Designing a minibinder against a bacterial cobalamin adenosyltransferase

A phenylalanine on a loop sat in the middle of the chosen site on this bacterial cobalamin adenosyltransferase, with a proline-rich N-terminal stretch and a short strand to one side and a helix and acidic loop to the other. An 80-residue minibinder faced this surface with its second and third helices.

Target: MSAPTFAPPTVSAALARTLLDTAVAASEVHGQASAIAVVDNSGVLKGFVRMDGAALLTVQIAQDKAYTAASFGLATHEWHDFIKDDAPLADGIVHTSRLVVFGGGYPIRVGGAVVGGIGVSGGHYSDDMKIATAALADAGYPA

Starting binder: GTEERRARLEEMLAALKAAAAALESGKVSEQERAQILQAVRNYMGEFMDAKKQPDEDEENKKLLAEIKRVLHLIVKLFLQ

Backbone model:
Amino acid sequence: MSAPTFAPPTVSAALARTLLDTAVAASEVHGQASAIAVVDNSGVLKGFVRMDGAALLTVQIAQDKAYTAASFGLATHEWHDFIKDDAPLADGIVHTSRLVVFGGGYPIRVGGAVVGGIGVSGGHYSDDMKIATAALADAGYPA
Amino acid sequence: GTEERRARLEEMLAALKAAAAALESGKVSEQERAQILQAVRNYMGEFMDAKKQPDEDEENKKLLAEIKRVLHLIVKLFLQ
Repeated sequence: MSAPTFAPPTVSAALARTLLDTAVAASEVHGQASAIAVVDNSGVLKGFVRMDGAALLTVQIAQDKAYTAASFGLATHEWHDFIKDDAPLADGIVHTSRLVVFGGGYPIRVGGAVVGGIGVSGGHYSDDMKIATAALADAGYPA
Repeated sequence: GTEERRARLEEMLAALKAAAAALESGKVSEQERAQILQAVRNYMGEFMDAKKQPDEDEENKKLLAEIKRVLHLIVKLFLQ
């Protein structure tokens, strides 16, 4: 008999705020104005900050990176290599809305469980990746 | 070591095959699909970590390839 509810772990507001703060700090070290999004384990926006100077398009891209990373627990830059040798999947994924397959999005993991996702957008995706990974590490939950 | 790693990979593969079979049956509720997805996301992380480690054992390499194949199937079942 299925239980009528279940309670998978999800990122707390406190951790989301910490991640926004550590990502802003990492962006400042890199000299980059970023948009930074944290989504919960359902992909719903939990926290967001747009640094002064972050470009308009980064606002949606940061959110989509966070969403993508939370979806199957795979960092956004890992998608290409993961799917490249399965043609039906690689061809089909381009029709999935909000999917971002370039770097800057990471699942947030606590004790091995995906509790949400973080997305950073503001420059080249390799810099977005450095900022996101630094933010996670500084918050105590390295990628 | 290698034997402990193999046992972990075998456990992961068995769990993922069971998840795929449940999804393919068409008999899982939306709540059950959500529970399966949470487990799959956790196993995805273990898979990616396992891929990063050097492994000279040929059986373990085959297990990793099969795990990847089952993960591909599961993702496709969620996207259809």

All structures and outcomes here were computed, and none came from an assay. Each trial altered the current lead, the best design up to that point, and was compared with it. Swapped residues always belong to the binder, and the residues they touch belong to the target.

1. Gln38Phe and His72Gln were made together. Gln38 had touched Pro8 and hydrogen-bonded to the Val114 backbone, while His72 had bonded to the Phe82 backbone and lain against Phe82, Asp86 and Leu89. The result was a tighter predicted binder, which became the current lead. Phe38 gave up the hydrogen bond but spread over Phe6, Pro8 and Asn41, and Gln72 kept the histidine's contacts while adding a bond to Asp85. Either change could have been responsible.

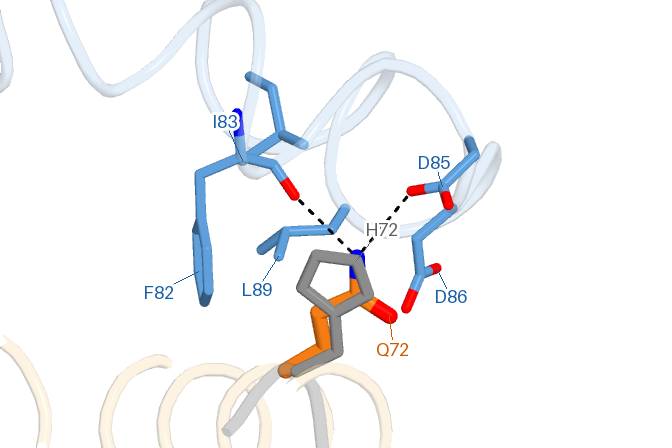
His72Gln near target Phe82, Asp85, Asp86 and Leu89, with the old side chain gray, the new one orange and the target's residues blue. Here and below, any dashes link polar atoms that lie close in one sampled model; the text counts only contacts that most of the models share.

2. Next came Gln31Val, Ala34Asp and Met48Val. Gln31 had bonded to the backbone from Ala3 to Thr5, Ala34 had touched Phe6, and Met48 had reached Leu74 and Glu78. Together the swaps boosted predicted binding and were carried forward. Val31 rested on Pro4 and Phe6, Asp34 stayed against Phe6, and Val48 kept only Glu78. With more contacts lost than made, the gain had no obvious explanation.

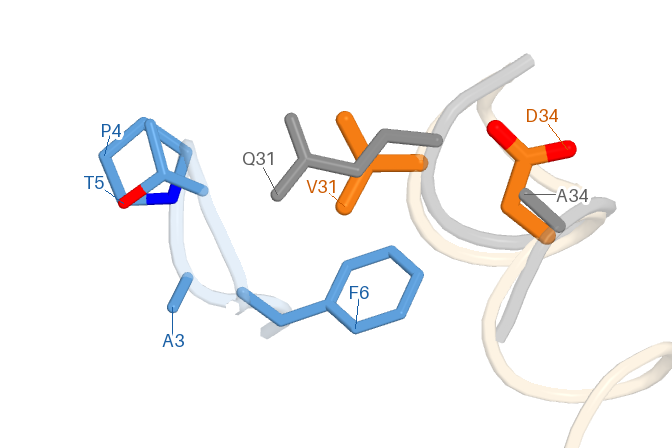
Gln31Val and Ala34Asp beside target Ala3, Pro4, Thr5 and Phe6.

3. Ser29Gly, Leu37Glu and Phe78Val replaced a loop serine that grazed Ser2 and two residues lying against the target's Phe72. The modelled interaction weakened. Gly29 and Glu37 found no lasting partner, although Val78 still reached Phe72. Stripping hydrophobic cover from that ring was the likely cost.

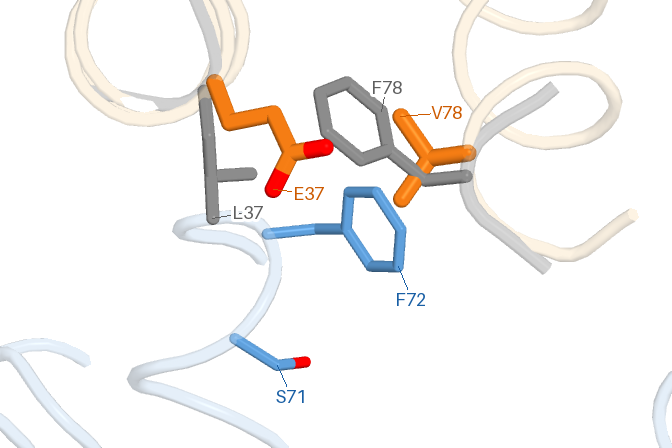
Phe78Val and Leu37Glu near target Ser71 and Phe72.

4. Phe38Gln, Val75Ala and Leu79Arg changed both helices. Phe38 had covered Phe6, Pro8 and Asn41; Val75 had met Phe72, Trp79 and Phe82; and Leu79 had brushed the surface around Ile93. The binder was predicted to be less sticky. Gln38 regained its backbone bond, Ala75 touched Phe72 and Leu89, and Arg79 bonded to Thr96. The new hydrogen bonds apparently did not repay the lost aromatic packing.

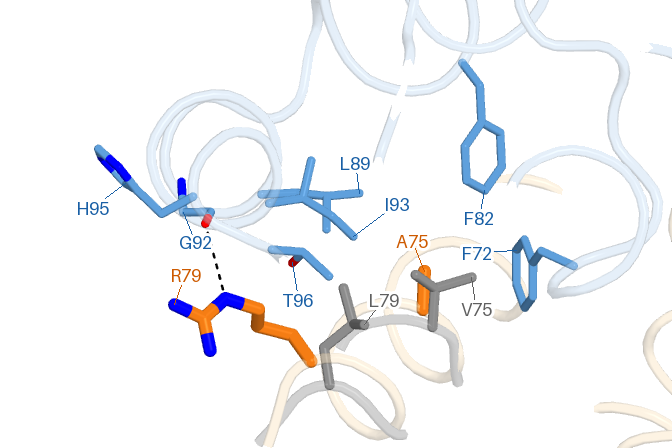
Val75Ala and Leu79Arg near target Phe72, Phe82, Leu89, Ile93 and Thr96.

5. Val31Ile, Glu32Thr and Val40Leu were evaluated together. Val31 had rested on Pro4 and Phe6, Glu32 had bonded to Ser2, and Val40 had only skimmed Phe72. The design was predicted to bind about as tightly as the current lead, which stayed. Ile31 kept the same partners and Thr32 nearly lost Ser2. Leu40 settled on Phe72 as the binder's Met44 left it, so gains and losses may have cancelled.

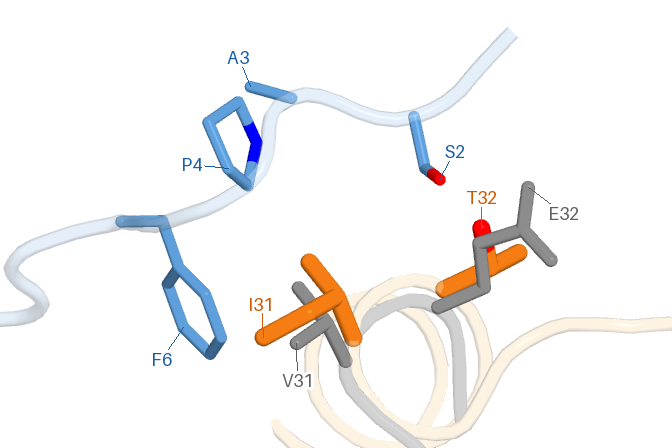
Val31Ile and Glu32Thr beside target Ser2, Pro4 and Phe6.

6. Leu37Phe was paired with Lys68Arg. Leu37 had touched Phe72, while Lys68 had lain along Phe82, bonded to the Asp81 backbone and formed a salt bridge with Asp85. The pair reduced computed binding. Phe37 added Ser71, and Arg68 kept the bridge but traded packing on Phe82 for a bond to its backbone. The contacts did not clearly account for the decline.

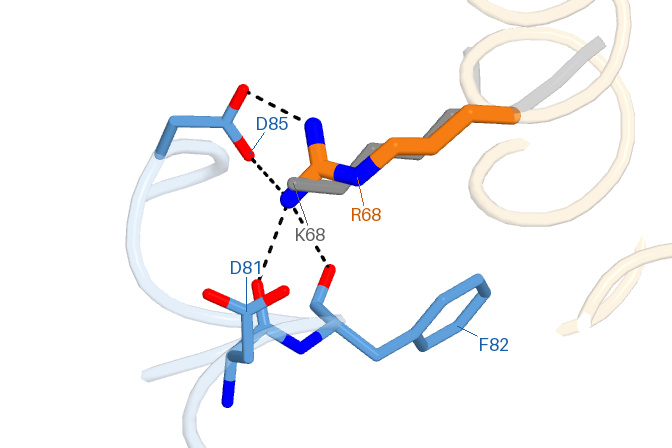
Lys68Arg near target Asp81, Phe82 and Asp85.

7. Gln35Met and Asn42Ile replaced amides on the second helix, where Gln35 had touched Phe6 and Asn42 had bonded to the Val114 backbone. The predicted interaction strengthened, and this became the current lead. Met35 stayed on Phe6, Ile42 settled against Ala113, and the binder's Phe38 now reached Pro9 and Ala113. A more continuous nonpolar patch, shielded from water, plausibly outweighed the lost bond.

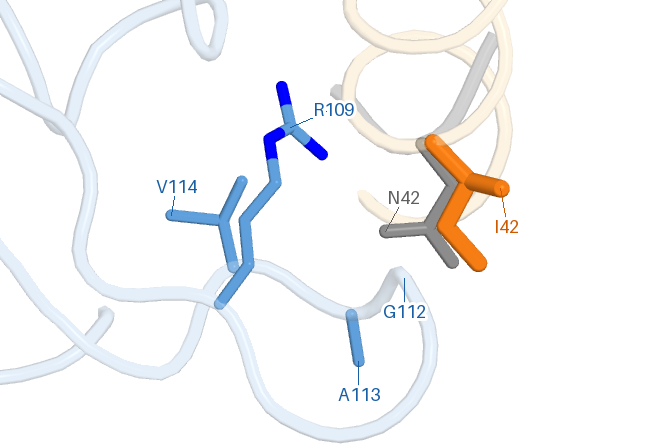
Asn42Ile beside target Gly112, Ala113 and Val114.

8. Phe38Val came with Val48Leu and Leu71Ile. Phe38 had spanned Phe6, Pro8, Pro9 and Ala113, Val48 had touched Glu78, and Leu71 had met Phe82. The swaps left the binder less sticky in the model. Leu48 added Leu74 and Ile71 kept Phe82, but Val38 reached only Phe6 and Pro8, suggesting that valine was too short to bridge the patch.

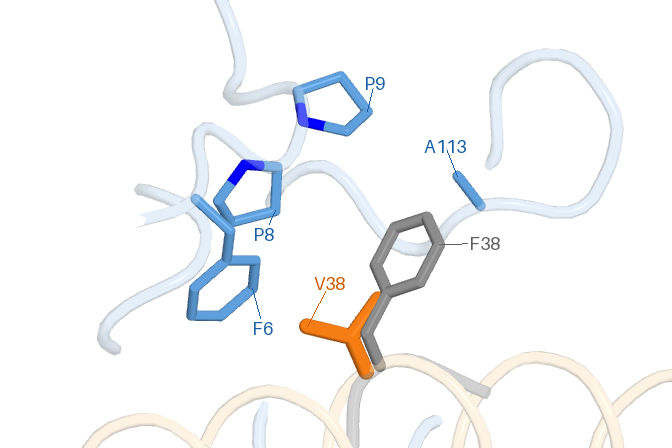
Phe38Val near target Phe6, Pro8, Pro9 and Ala113.

9. Met44Asn and Val48Ile altered a methionine lying across Phe72, Leu74 and Phe82, and the valine beside Glu78. The result was a looser predicted binder. Asn44 kept Leu74 and bonded to the Phe72 backbone, while Ile48 gained Leu74. The short amide no longer packed against either ring, which probably mattered most.

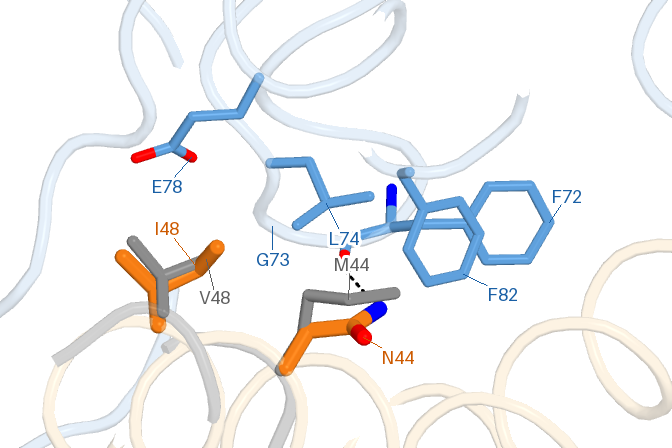
Met44Asn and Val48Ile near target Phe72, Leu74, Glu78 and Phe82.

10. Ile42Tyr and Leu71Tyr put tyrosines where aliphatic side chains had met Ala113 and Phe82, respectively. Predicted binding fell. Tyr42 shifted to Gly112 and Tyr71 stayed on Phe82, while the binder's Met44 lost both target phenylalanines. The added bulk may have disturbed the packing nearby.

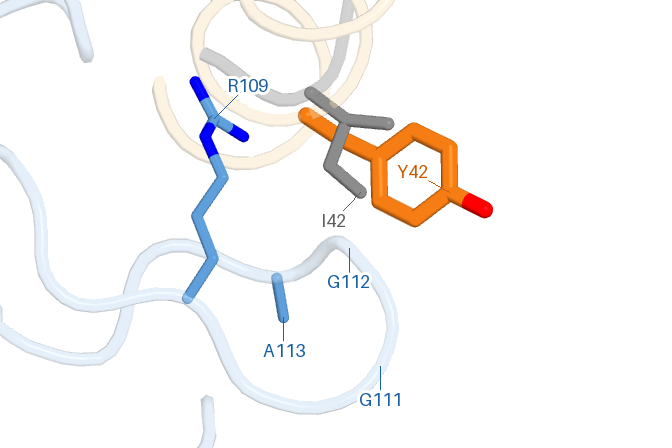
Ile42Tyr near target Arg109, Gly112 and Ala113.

11. Phe38Tyr and Gln72Tyr changed the ring covering Phe6, Pro8, Pro9 and Ala113, and the glutamine bonded to Asp85 and the Phe82 backbone. The computed interaction weakened. Tyr38 kept the same partners, whereas Tyr72 gained Ile83 and a bond to Asp86 but lost the glutamine's bonds. That exchange may have been unfavorable, though a hydroxyl in the nonpolar patch could also have hurt.

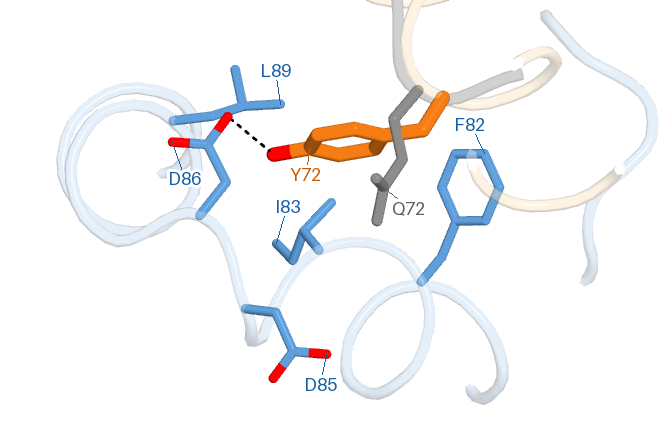
Gln72Tyr near target Phe82, Ile83, Asp85, Asp86 and Leu89.

12. Val31Ile, Ile42Thr and Phe78Met were combined. Val31 by now only grazed the N-terminal stretch, Ile42 sat on Ala113, and Phe78 lay against Phe72. The binder came out less sticky in the prediction. Ile31 met Pro4 and Phe6, Met78 kept Phe72, and Thr42 bonded to the Gly112 backbone. The binder's Phe38 also slipped off Pro9 and Ala113, hinting that Ile42 had supported it.

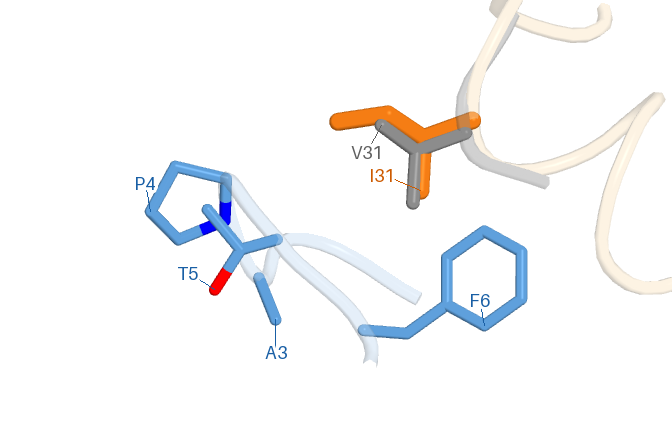
Val31Ile beside target Ala3, Pro4, Thr5 and Phe6.

13. Arg41His was evaluated with Val48Ile and Gln72Phe. Arg41 had bonded to the backbones of Asn41 and Ala70 while lying along Ser71, Phe72, Gly73 and Val114. Val48 had touched Glu78, and Gln72 had bonded to Phe82 and Asp85. The design was predicted to bind far more loosely. His41 bonded to the Ser71 backbone in place of those sites, Ile48 kept Glu78, and the binder's new Phe72 could only pack. Losing polar anchors on both helices probably explained the large drop.

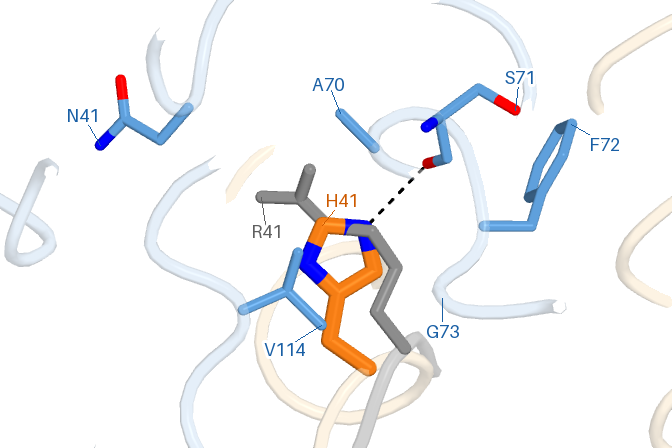
Arg41His near target Asn41, Ala70, Ser71, Phe72 and Val114.

14. Leu37Gly and Ile42Val shortened side chains that had touched Phe72 and Ala113, respectively. They reduced modelled binding. Gly37 made no lasting contact, Val42 moved to Gly112, and the binder's Phe38 again left Pro9 and Ala113. Lost packing seemed the likely cause, and glycine may also have destabilized the helix.

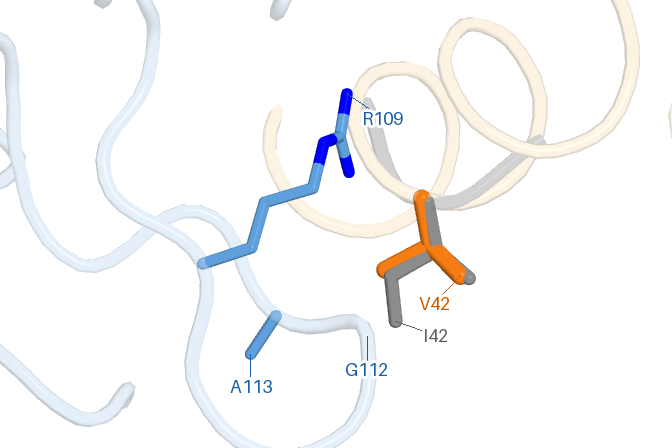
Ile42Val near target Arg109, Gly112 and Ala113.

15. Met35Ile and Phe47Tyr changed a residue resting on Phe6 and another that just brushed Phe82. The predicted interaction was essentially unaltered, and the current lead stayed. Both replacements kept those contacts, suggesting some tolerance for similar side chains here.

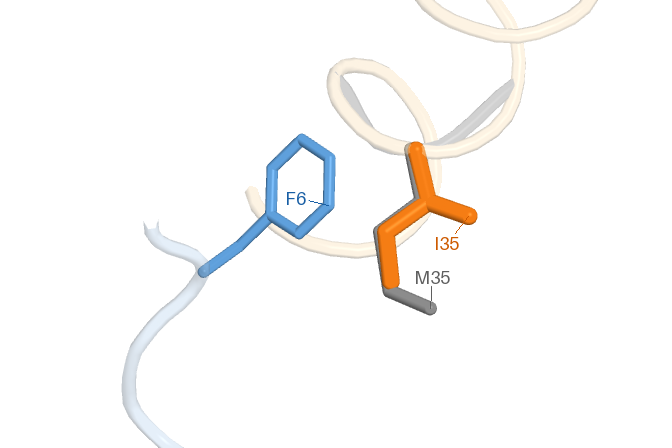
Met35Ile beside target Phe6.

16. Arg41Gln, Val75Ile and Phe78Thr replaced the arginine bonded to the Asn41 and Ala70 backbones, the valine against Phe72 and Phe82, and the ring against Phe72. The binder was predicted to be less sticky. Gln41 bonded to Ala70 and Ser71 but missed Asn41, Ile75 added Trp79, and Thr78 kept Phe72, which the binder's Leu37 left. Shorter reach at 41 and thinner cover on Phe72 may both have contributed.

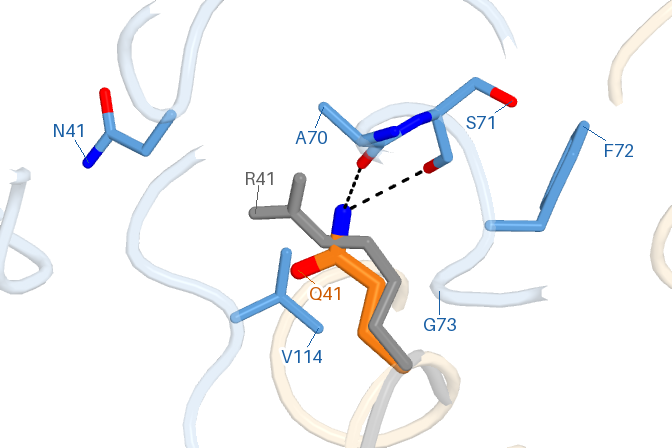
Arg41Gln near target Asn41, Ala70, Ser71, Phe72 and Val114.

The best design was that of trial 7, carrying Gln31Val, Ala34Asp, Gln35Met, Gln38Phe, Asn42Ile, Met48Val and His72Gln. It was predicted to bind far better than the start, with a confidently modelled interface.

Final binder: GTEERRARLEEMLAALKAAAAALESGKVSEVERDMILFAVRIYMGEFVDAKKQPDEDEENKKLLAEIKRVLQLIVKLFLQ

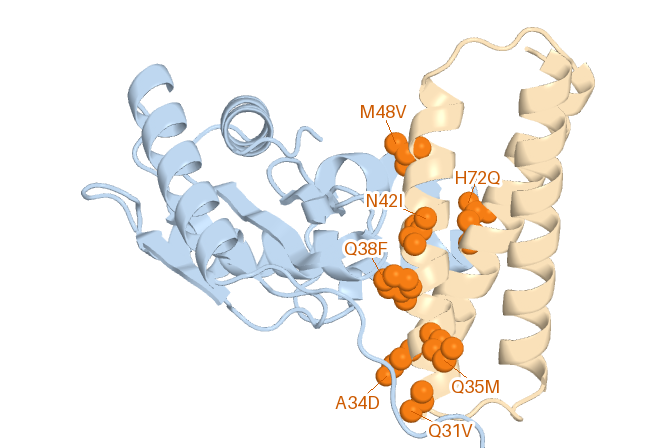
The final complex, with the target pale blue, the binder pale orange and side chains that differ from the start as orange spheres.

Because swaps always came in groups, preferences at single positions remained inferences. The predictions favored hydrophobic cover for the target's Phe72 and Phe82, supplied by binder Leu37, Met44, Leu71, Val75 and Phe78. They also favored binder Phe38 and Ile42 over the target patch formed by Phe6, Pro8, Pro9 and Ala113, with methionine or isoleucine at binder position 35.

Among the binder's polar residues, the predictions favored Arg41, long enough to reach the target's Asn41 and Ala70 backbones, and Gln72 and Lys68 facing target Asp85. Designs generally fared worse with smaller or more polar replacements in the hydrophobic patches, a shorter side chain at binder position 41, or phenylalanine or tyrosine at binder positions 37, 42, 71 or 72.